Biochemist: Which surface of the target, a phage regulatory protein, does this antibody Fv cover?

The target sequence is MPRLAKSKEDKQRQSLVDAIDLYMIGKIRSGADSRTAARSLGIPYSTLNKRRQNPGSFTLREIQFIANVLNVSVPSLLGEKD

The starting binder is VH: EVQLVESGGGLVQPKGSLKLSCAASGFTFSDFSMNWVRQAPGKGLEWVARINNKDNNYVTYYADSVKDRFTISRDDSQSMLYLQMNNLKTEDTAMYYCVRGGFDYWGQGTSVTVSS VL: DIQMTQSPASLSASVGETVTITCRASGNIDNSVAWFQQKQGKSPQLLVYNAFTFADGVPSRFSGSGSGTQYSLKINSLQPEDFGSYYCQHYFDPPHTFGGGTKLEIK

A model of the two together, with the target as the first chain:
């Protein structure tokens, strides 16, 4: 059987991780430590890293809070058009 | 073109004082935490002090080796970082680097020698 | 405070060889590690952060790896410009401490 391309869910999960990674890099480059940067997303750093390795584990509340901090809509955070 | 230029190094006797300065340009200084890192001759890098940016309330941190003797400060209106060094010891002899918060930009350093 | 233990302290190698430098953190730093190169008489330059994300202009022969408390920097096919000192650093929480350094010398 042919293997299909990435699923819609896989693309949404990658979009979420990419947005978080870009935010974290920006905070680190301005001088924040990793724990302080993660706290600004409302999630402890160790938890954020576990979520990033398994993005389906993000709660709706976590996604909504992250979208608010990043000043984007939830659909945009997940790589969708509004 | 981020630039960090240190000054104020020199020869000083033990128990003396010295104030280092760092002039920053090419970026919005108030958006960044700033650090001092030192390197004794032929030795490795040692982080000395940090002052957070405006959004993080200018909180300061010090290495144990310099706590209560050194004071980091900044003037965002002039884009200046400072290190006041009091009660200097021979083990404070080093090149002192001004370093932007994410450690992505370093100055060329200013030399401090503490000797009798 | 988290301490970084870097090894080896010095390393001699020839152009074209592959070398690996390691750092061990005294506590879990969850990939919050950076690597720096310092050439003789110059300021350090950032090579890698977040364990394996490269700064602009870093050659592909450099690679970072590791997790938890142990991290490595590997340099494949050494070039003359790669000789100098290398330092790891954590930025997991303050203070942001450095490893003791590795001097990479030409054999």
């Amino acid at each position: 059987m042919p293997r299909l391309a990435k699923s819609k869910e896989d693309k949404q999960r990658q979009s979420l991780v990419d947005a978080i990674d870009l935010y974290m890099i920006g905070k680190i480059r301005s001088g924040a430590d990793s724990r302080t940067a993660a706290r600004s997303l409302g999630i402890p750093y160790s938890t954020l890293n576990k979520r990033r390795q398994n993005p389906g584990s993000f709660t709706l509340r976590e996604i909504q809070f992250i979208a608010n901090v990043l000043n984007v809509s939830v659909p945009s955070l997940l790589g969708e058009k509004d | 073109e981020v630039q960090l230029v240190e000054s104020g190094g020199g020869l000083v006797q033990p128990k003396g004082s010295l104030k280092l300065s760092c002039a920053a340009s090419g970026f919005t200084f108030s958006d960044f935490s700033m650090n001092w890192v030192r390197q004794a001759p032929g030795k490795g890098l040692e982080w000395v002090a940090r002052i957070n940016n405006k959004d993080n309330n200018y909180v300061t941190y010090y290495a144990d080796s310099v706590k209560d003797r050194f004071t980091i400060s900044r003037d965002d209106s002039q884009s200046m970082l400072y290190l006041q060094m009091n009660n200097l010891k021979t083990e404070d002899t080093a090149m002192y680097y001004c370093v932007r918060g994410g450690f992505d930009y370093w100055g060329q350093g200013t030399s401090v020698t503490v000797s009798s | 405070d988290i301490q970084m233990t870097q090894s080896p302290a010095s390393l001699s190698a020839s152009v074209g060889e592959t070398v690996t430098i390691t750092c061990r953190a005294s506590g879990n730093i969850d990939n919050s590690v950076a690597w720096f190169q310092q050439k003789q008489g110059k300021s350090p330059q950032l090579l890698v952060y977040n364990a394996f994300t490269f700064a602009d202009g870093v050659p592909s022969r450099f690679s970072g790896s590791g997790s938890g408390t142990q991290y490595s920097l590997k340099i494949n096919s050494l070039q003359p410009e790669d000789f100098g000192s290398y330092y790891c650093q954590h930025y997991f929480d303050p203070p942001h401490t450095f490893g003791g350094g590795t001097k990479l010398e030409i054999k």

Structural biologist: It covers a short loop and the helices around it. H: and L: mark the binder's heavy and light chains, unprefixed residues are the target's, and numbering is sequential along each chain. All structures and binding effects here are computed estimates, presumably reasonable but unmeasured.

Biochemist: Is binding lower or higher after changing L:tyrosine 49 to glutamate?

Structural biologist: Lower, by prediction. This framework tyrosine rests against Ile25, and a charged carboxylate probably suits that hydrophobic neighbour poorly. The mutant cannot be placed reliably, so its contacts are unknown.

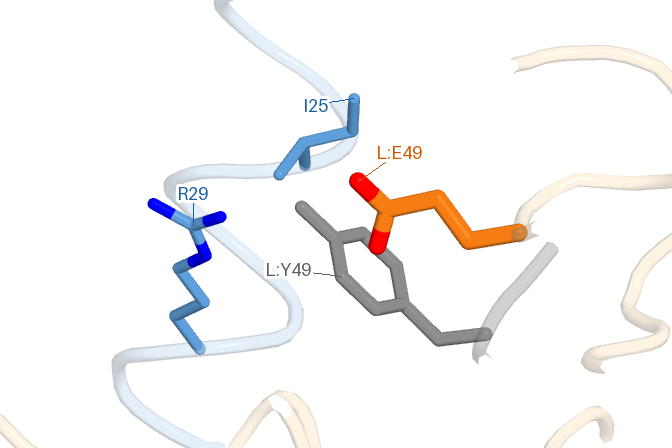
L:tyrosine 49 to glutamate, with the old side chain gray, the new one orange, and target Ile25 and Arg29 blue. In every panel, a dashed line is a polar contact in that particular model; the text follows the consensus of the predictions, so the two can differ.

Biochemist: Is the target bound less tightly with H:asparagine 56 to serine plus L:aspartate 93 to tryptophan?

Structural biologist: Yes, far less tightly in the prediction, with no dependable pose. H:Asn56 in CDR-H2 only grazes Thr36, whereas L:Asp93 in CDR-L3 forms a salt bridge with Arg35. Losing that charge is the likelier cause, though neither substitution is isolated.

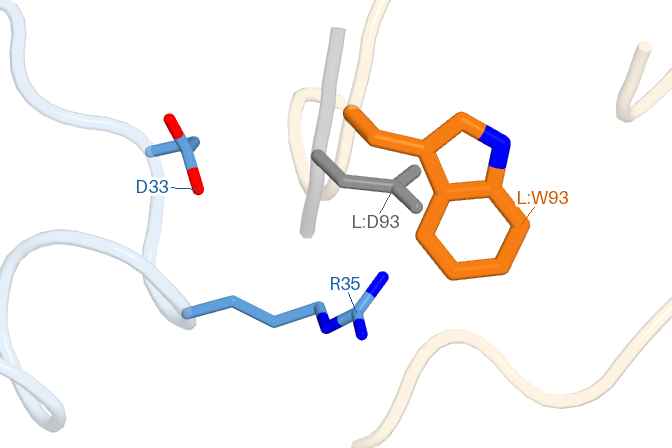
L:aspartate 93 to tryptophan, overlaid on the earlier pose beside Asp33 and Arg35.

Biochemist: With L:aspartate 30 to glutamate, would the complex be more or less stable?

Structural biologist: Much more stable, as modelled, and this becomes the incumbent. The CDR-L1 residue keeps its packing and backbone hydrogen bond with Tyr45, now also lying against Ser46 and hydrogen bonding to Ser46 and Asn49. One extra methylene apparently brings the carboxylate within reach of that helix's polar groups.

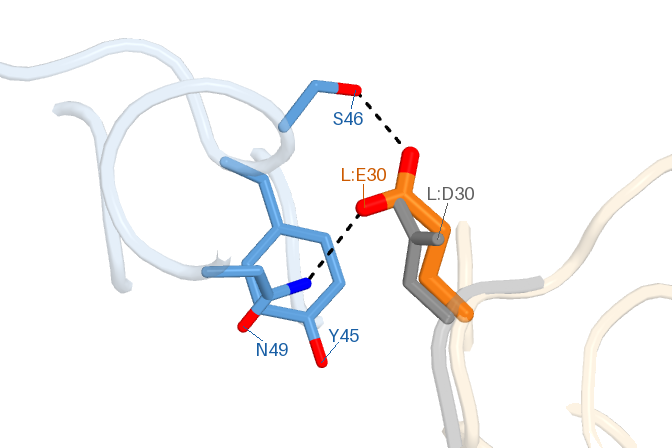
L:aspartate 30 to glutamate, with Tyr45, Ser46 and Asn49.

Biochemist: Should H:arginine 50 to histidine be avoided?

Structural biologist: Not necessarily; it is predicted to be neutral, and the incumbent stays. The CDR-H2 arginine hydrogen bonds to the Gly31 backbone, which the shorter histidine hardly reaches. A new bond from H:Ser33 to the Ser30 backbone may compensate.

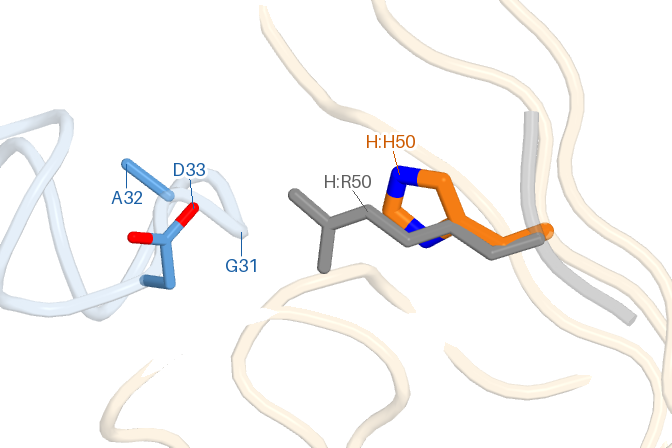
H:arginine 50 to histidine, with Gly31, Ala32 and Asp33.

Biochemist: Give me a call on L:phenylalanine 92 to isoleucine: keep, cut, or indifferent?

Structural biologist: Keep; predicted binding improves, making this the incumbent. Either residue at this CDR-L3 position makes backbone hydrogen bonds with Ser34 and Arg35 and sits against Arg35 and Tyr45. L:Asp93 now lies near the like-charged Asp33, so the contacts do not explain the gain.

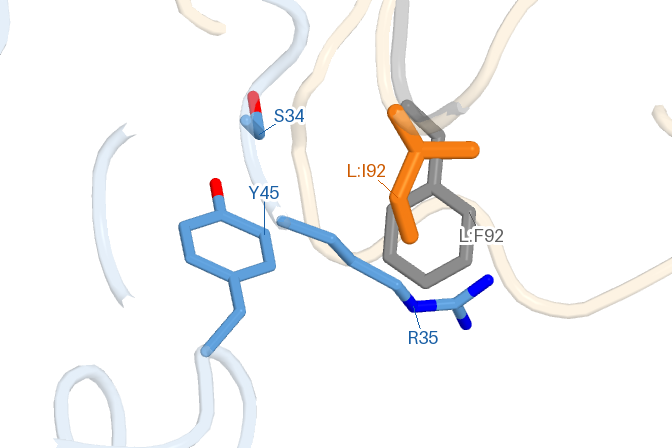
L:phenylalanine 92 to isoleucine, with Ser34, Arg35 and Tyr45.

Biochemist: Which direction does binding move with H:serine 33 to alanine?

Structural biologist: Sharply downward, by prediction. This CDR-H1 residue's backbone bond shifts from Ser30 to Arg29. H:Asn52 and H:Asn53 gain hydrogen bonds, but H:Gly102 loses its bond to Arg29, L:Glu30 loses Asn49, and H:Phe32 leaves Ser30. Removing the hydroxyl seems to reseat the binder.

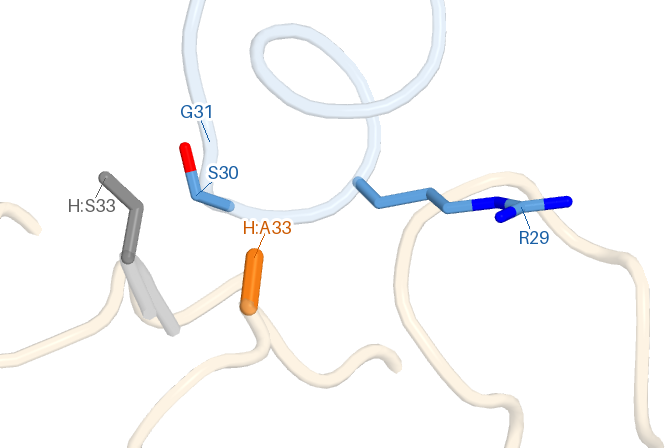
H:serine 33 to alanine, with Arg29, Ser30 and Gly31.

Biochemist: Is binding lower or higher after L:asparagine 31 to threonine?

Structural biologist: Neither; computed binding is essentially the same, so asparagine stays. It has no consistent target contact, and threonine only brushes Tyr45, suggesting this CDR-L1 side chain contributes little.

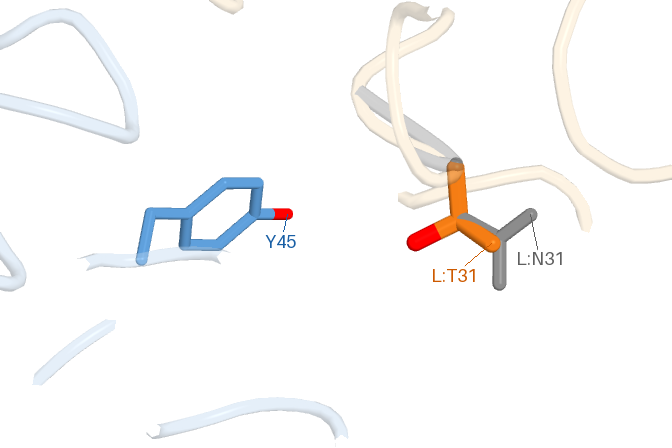
L:asparagine 31 to threonine, beside Tyr45.

Biochemist: Is the target held less tightly with H:phenylalanine 32 to glutamate plus H:glycine 102 to aspartate?

Structural biologist: Yes, predicted binding is far weaker, and the mutant's placement is uncertain. In the incumbent, H:Phe32 of CDR-H1 covers Arg29 and Ser30, while H:Gly102 of CDR-H3 bonds to the Arg29 backbone. Acids near arginine look attractive, but lost packing or crowding could outweigh that, and either substitution may be responsible.

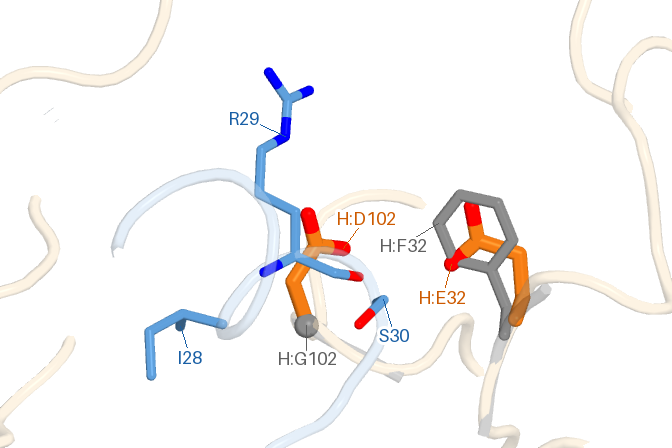
H:phenylalanine 32 to glutamate and H:glycine 102 to aspartate, overlaid on the earlier pose beside Ile28, Arg29 and Ser30.

Biochemist: Would H:glycine 102 to glutamine make the complex more or less stable?

Structural biologist: Less stable, as modelled. The backbone bond to Arg29 survives, glutamine adds packing against Ile28, and H:Ser33 meets Gly31. Those contacts do not explain the loss; perhaps the loop needs glycine's conformational freedom.

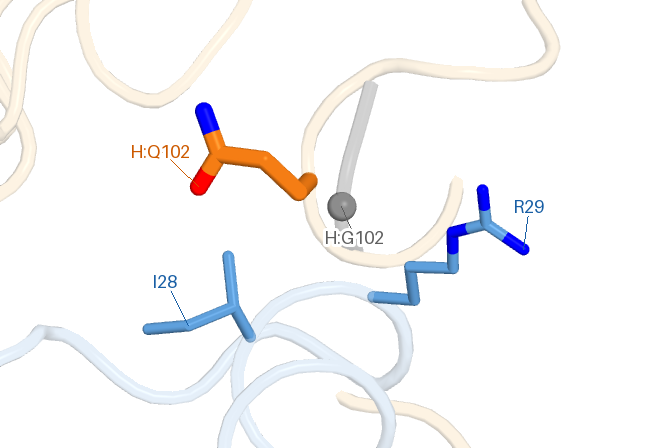
H:glycine 102 to glutamine, with Ile28 and Arg29.

Biochemist: Should H:glycine 101 to serine be avoided?

Structural biologist: Yes, expected binding drops steeply. This CDR-H3 glycine skims the target from Ile28 to Gly31, possibly leaving no room for even a small side chain. No trustworthy pose emerges to confirm that.

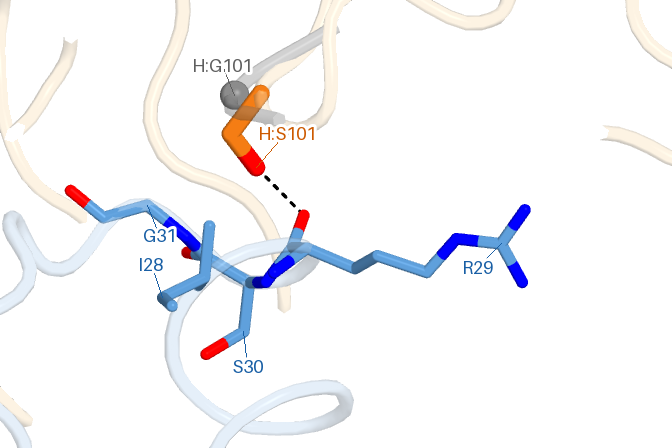
H:glycine 101 to serine, with Ile28 through Gly31.

Biochemist: Your call on L:isoleucine 92 to valine: keep, cut, or indifferent?

Structural biologist: Cut; predicted binding worsens greatly. Valine is just one carbon smaller, but may underfill the space isoleucine occupies against Arg35 and Tyr45. That is tentative, since the mutant has no reliable bound structure.

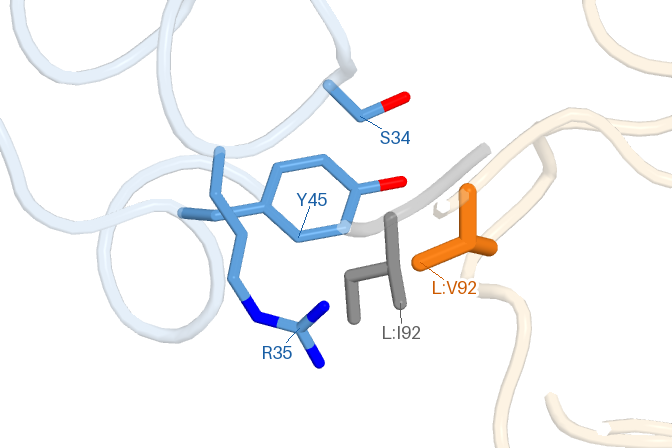
L:isoleucine 92 to valine, with Ser34, Arg35 and Tyr45.

Biochemist: Which way does binding move with L:isoleucine 92 to arginine?

Structural biologist: Far downward, as computed. Arginine retains the backbone bonds and packing, and even hydrogen bonds to Ser46, but puts positive charge beside Arg35. L:Asp93 loses its salt bridge to Arg35, and L:His96 leaves Asp33. Repulsion plausibly outweighs the added bond.

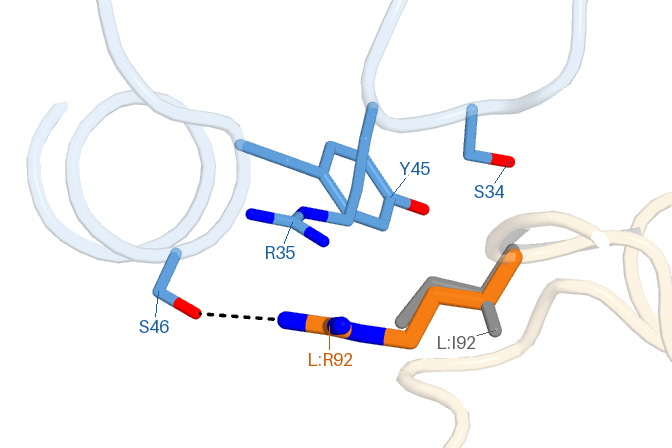
L:isoleucine 92 to arginine, with Ser34, Arg35, Tyr45 and Ser46.

Biochemist: Is binding lower or higher after L:tyrosine 91 to phenylalanine plus L:histidine 96 to arginine?

Structural biologist: Higher, by prediction, and both CDR-L3 substitutions enter the incumbent. L:Phe91 preserves tyrosine's packing against Ile28 and backbone bond with Ser34. Where histidine simply touches Asp33, L:Arg96 forms a salt bridge with it and hydrogen bonds to the backbones of Ile28, Gly31 and Ala32. H:Arg50 also pairs with Asp33, and L:Tyr49 settles against Ile28 and Arg29. Arginine's charge and multiple donors seem well suited to this helix end and acidic loop, though its contribution is not isolated.

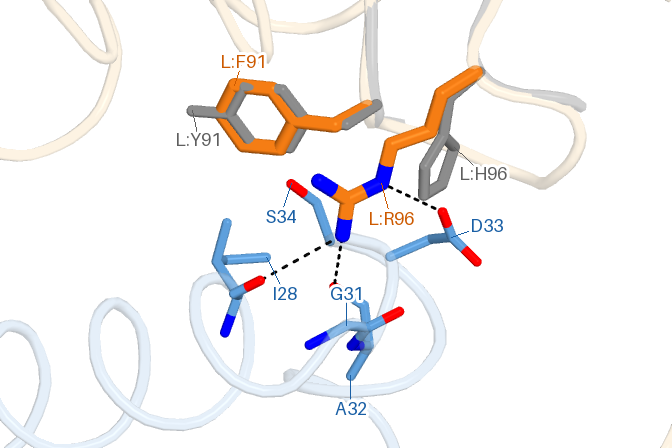
L:tyrosine 91 to phenylalanine and L:histidine 96 to arginine, with Ile28 and Gly31 through Ser34.

Biochemist: Is the target bound less tightly after L:phenylalanine 91 to serine plus L:arginine 96 to histidine?

Structural biologist: Yes, much less tightly, as modelled. Serine keeps the Ser34 backbone bond but gives up Ile28, and histidine trades arginine's polar network for simple contact with Asp33. L:Glu30 also loses a salt bridge to Arg35, while L:Tyr49 leaves Ile28 and L:Phe52 leaves Met24. Both substitutions may contribute.

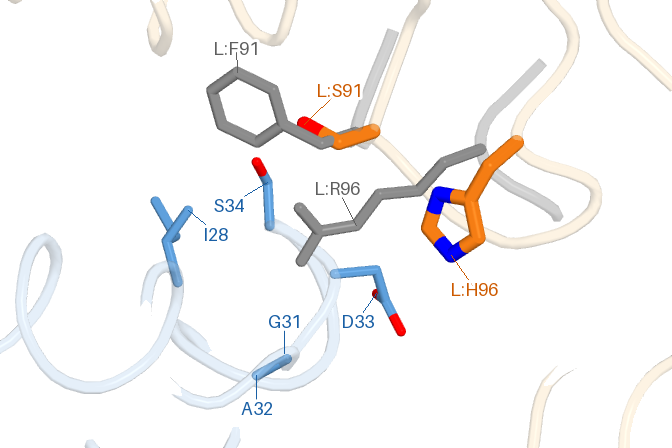
L:phenylalanine 91 to serine and L:arginine 96 to histidine, with Ile28 and Gly31 through Ser34.

Biochemist: With L:phenylalanine 91 to tyrosine plus L:proline 94 to threonine, would the complex be more or less stable?

Structural biologist: About equally stable in the prediction, so the incumbent stands. Tyrosine makes phenylalanine's contacts, and threonine in CDR-L3 replaces proline's packing against Asp33 with hydrogen bonds. That gain may be offset as H:Arg50 and L:Glu30 lose their salt bridges and L:Tyr49 leaves Ile28.

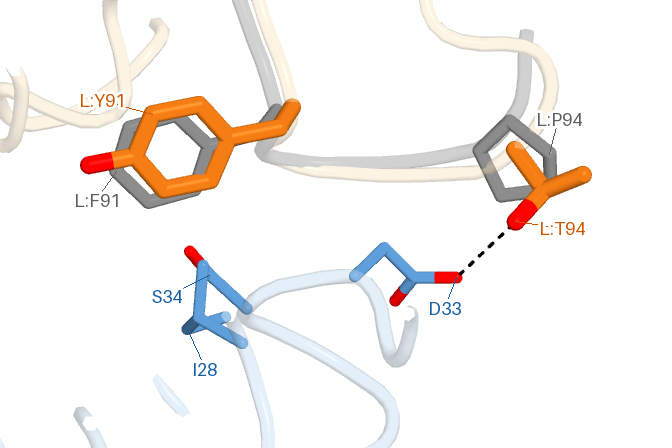
L:phenylalanine 91 to tyrosine and L:proline 94 to threonine, with Ile28, Asp33 and Ser34.

Biochemist: Which design is best overall?

Structural biologist: The one carrying L:Glu30, L:Phe91, L:Ile92 and L:Arg96, with the heavy chain unchanged. It is predicted to bind far better than the start, with a confidently modelled interface.

Its sequence is VH: EVQLVESGGGLVQPKGSLKLSCAASGFTFSDFSMNWVRQAPGKGLEWVARINNKDNNYVTYYADSVKDRFTISRDDSQSMLYLQMNNLKTEDTAMYYCVRGGFDYWGQGTSVTVSS VL: DIQMTQSPASLSASVGETVTITCRASGNIENSVAWFQQKQGKSPQLLVYNAFTFADGVPSRFSGSGSGTQYSLKINSLQPEDFGSYYCQHFIDPPRTFGGGTKLEIK

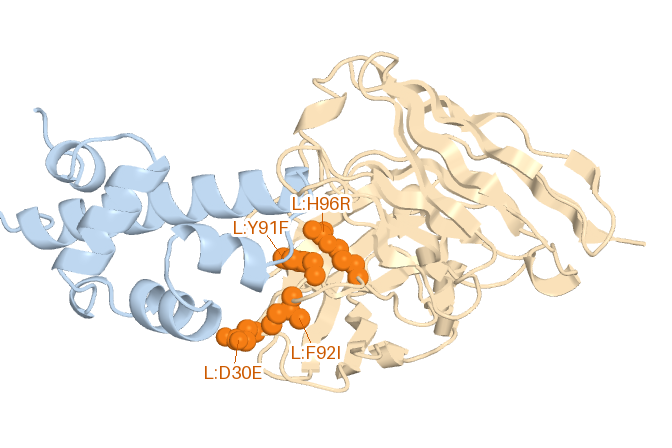
The final complex, with the target pale blue, the binder pale orange, and side chains differing from the start as orange spheres.

Biochemist: What does this target want from a binder?

Structural biologist: The predictions favor backbone hydrogen bonds along the stretch from Ile28 to Arg35, supported by complementary charges. That means L:Arg96 toward Asp33, L:Asp93 toward Arg35, H:Asp104 toward Arg29, and L:Glu30, an acid long enough to reach Asn49. For packing, they favor an aromatic ring at L:91 against Ile28, tyrosine at L:49, and isoleucine at L:92 against Arg35 and Tyr45.

They also favor retaining H:Ser33, H:Gly101, H:Gly102 and probably H:Phe32 around Arg29 and Ser30. They argue against adding side chains to those glycines, putting an acid at L:49, or making L:92 smaller than isoleucine or positively charged.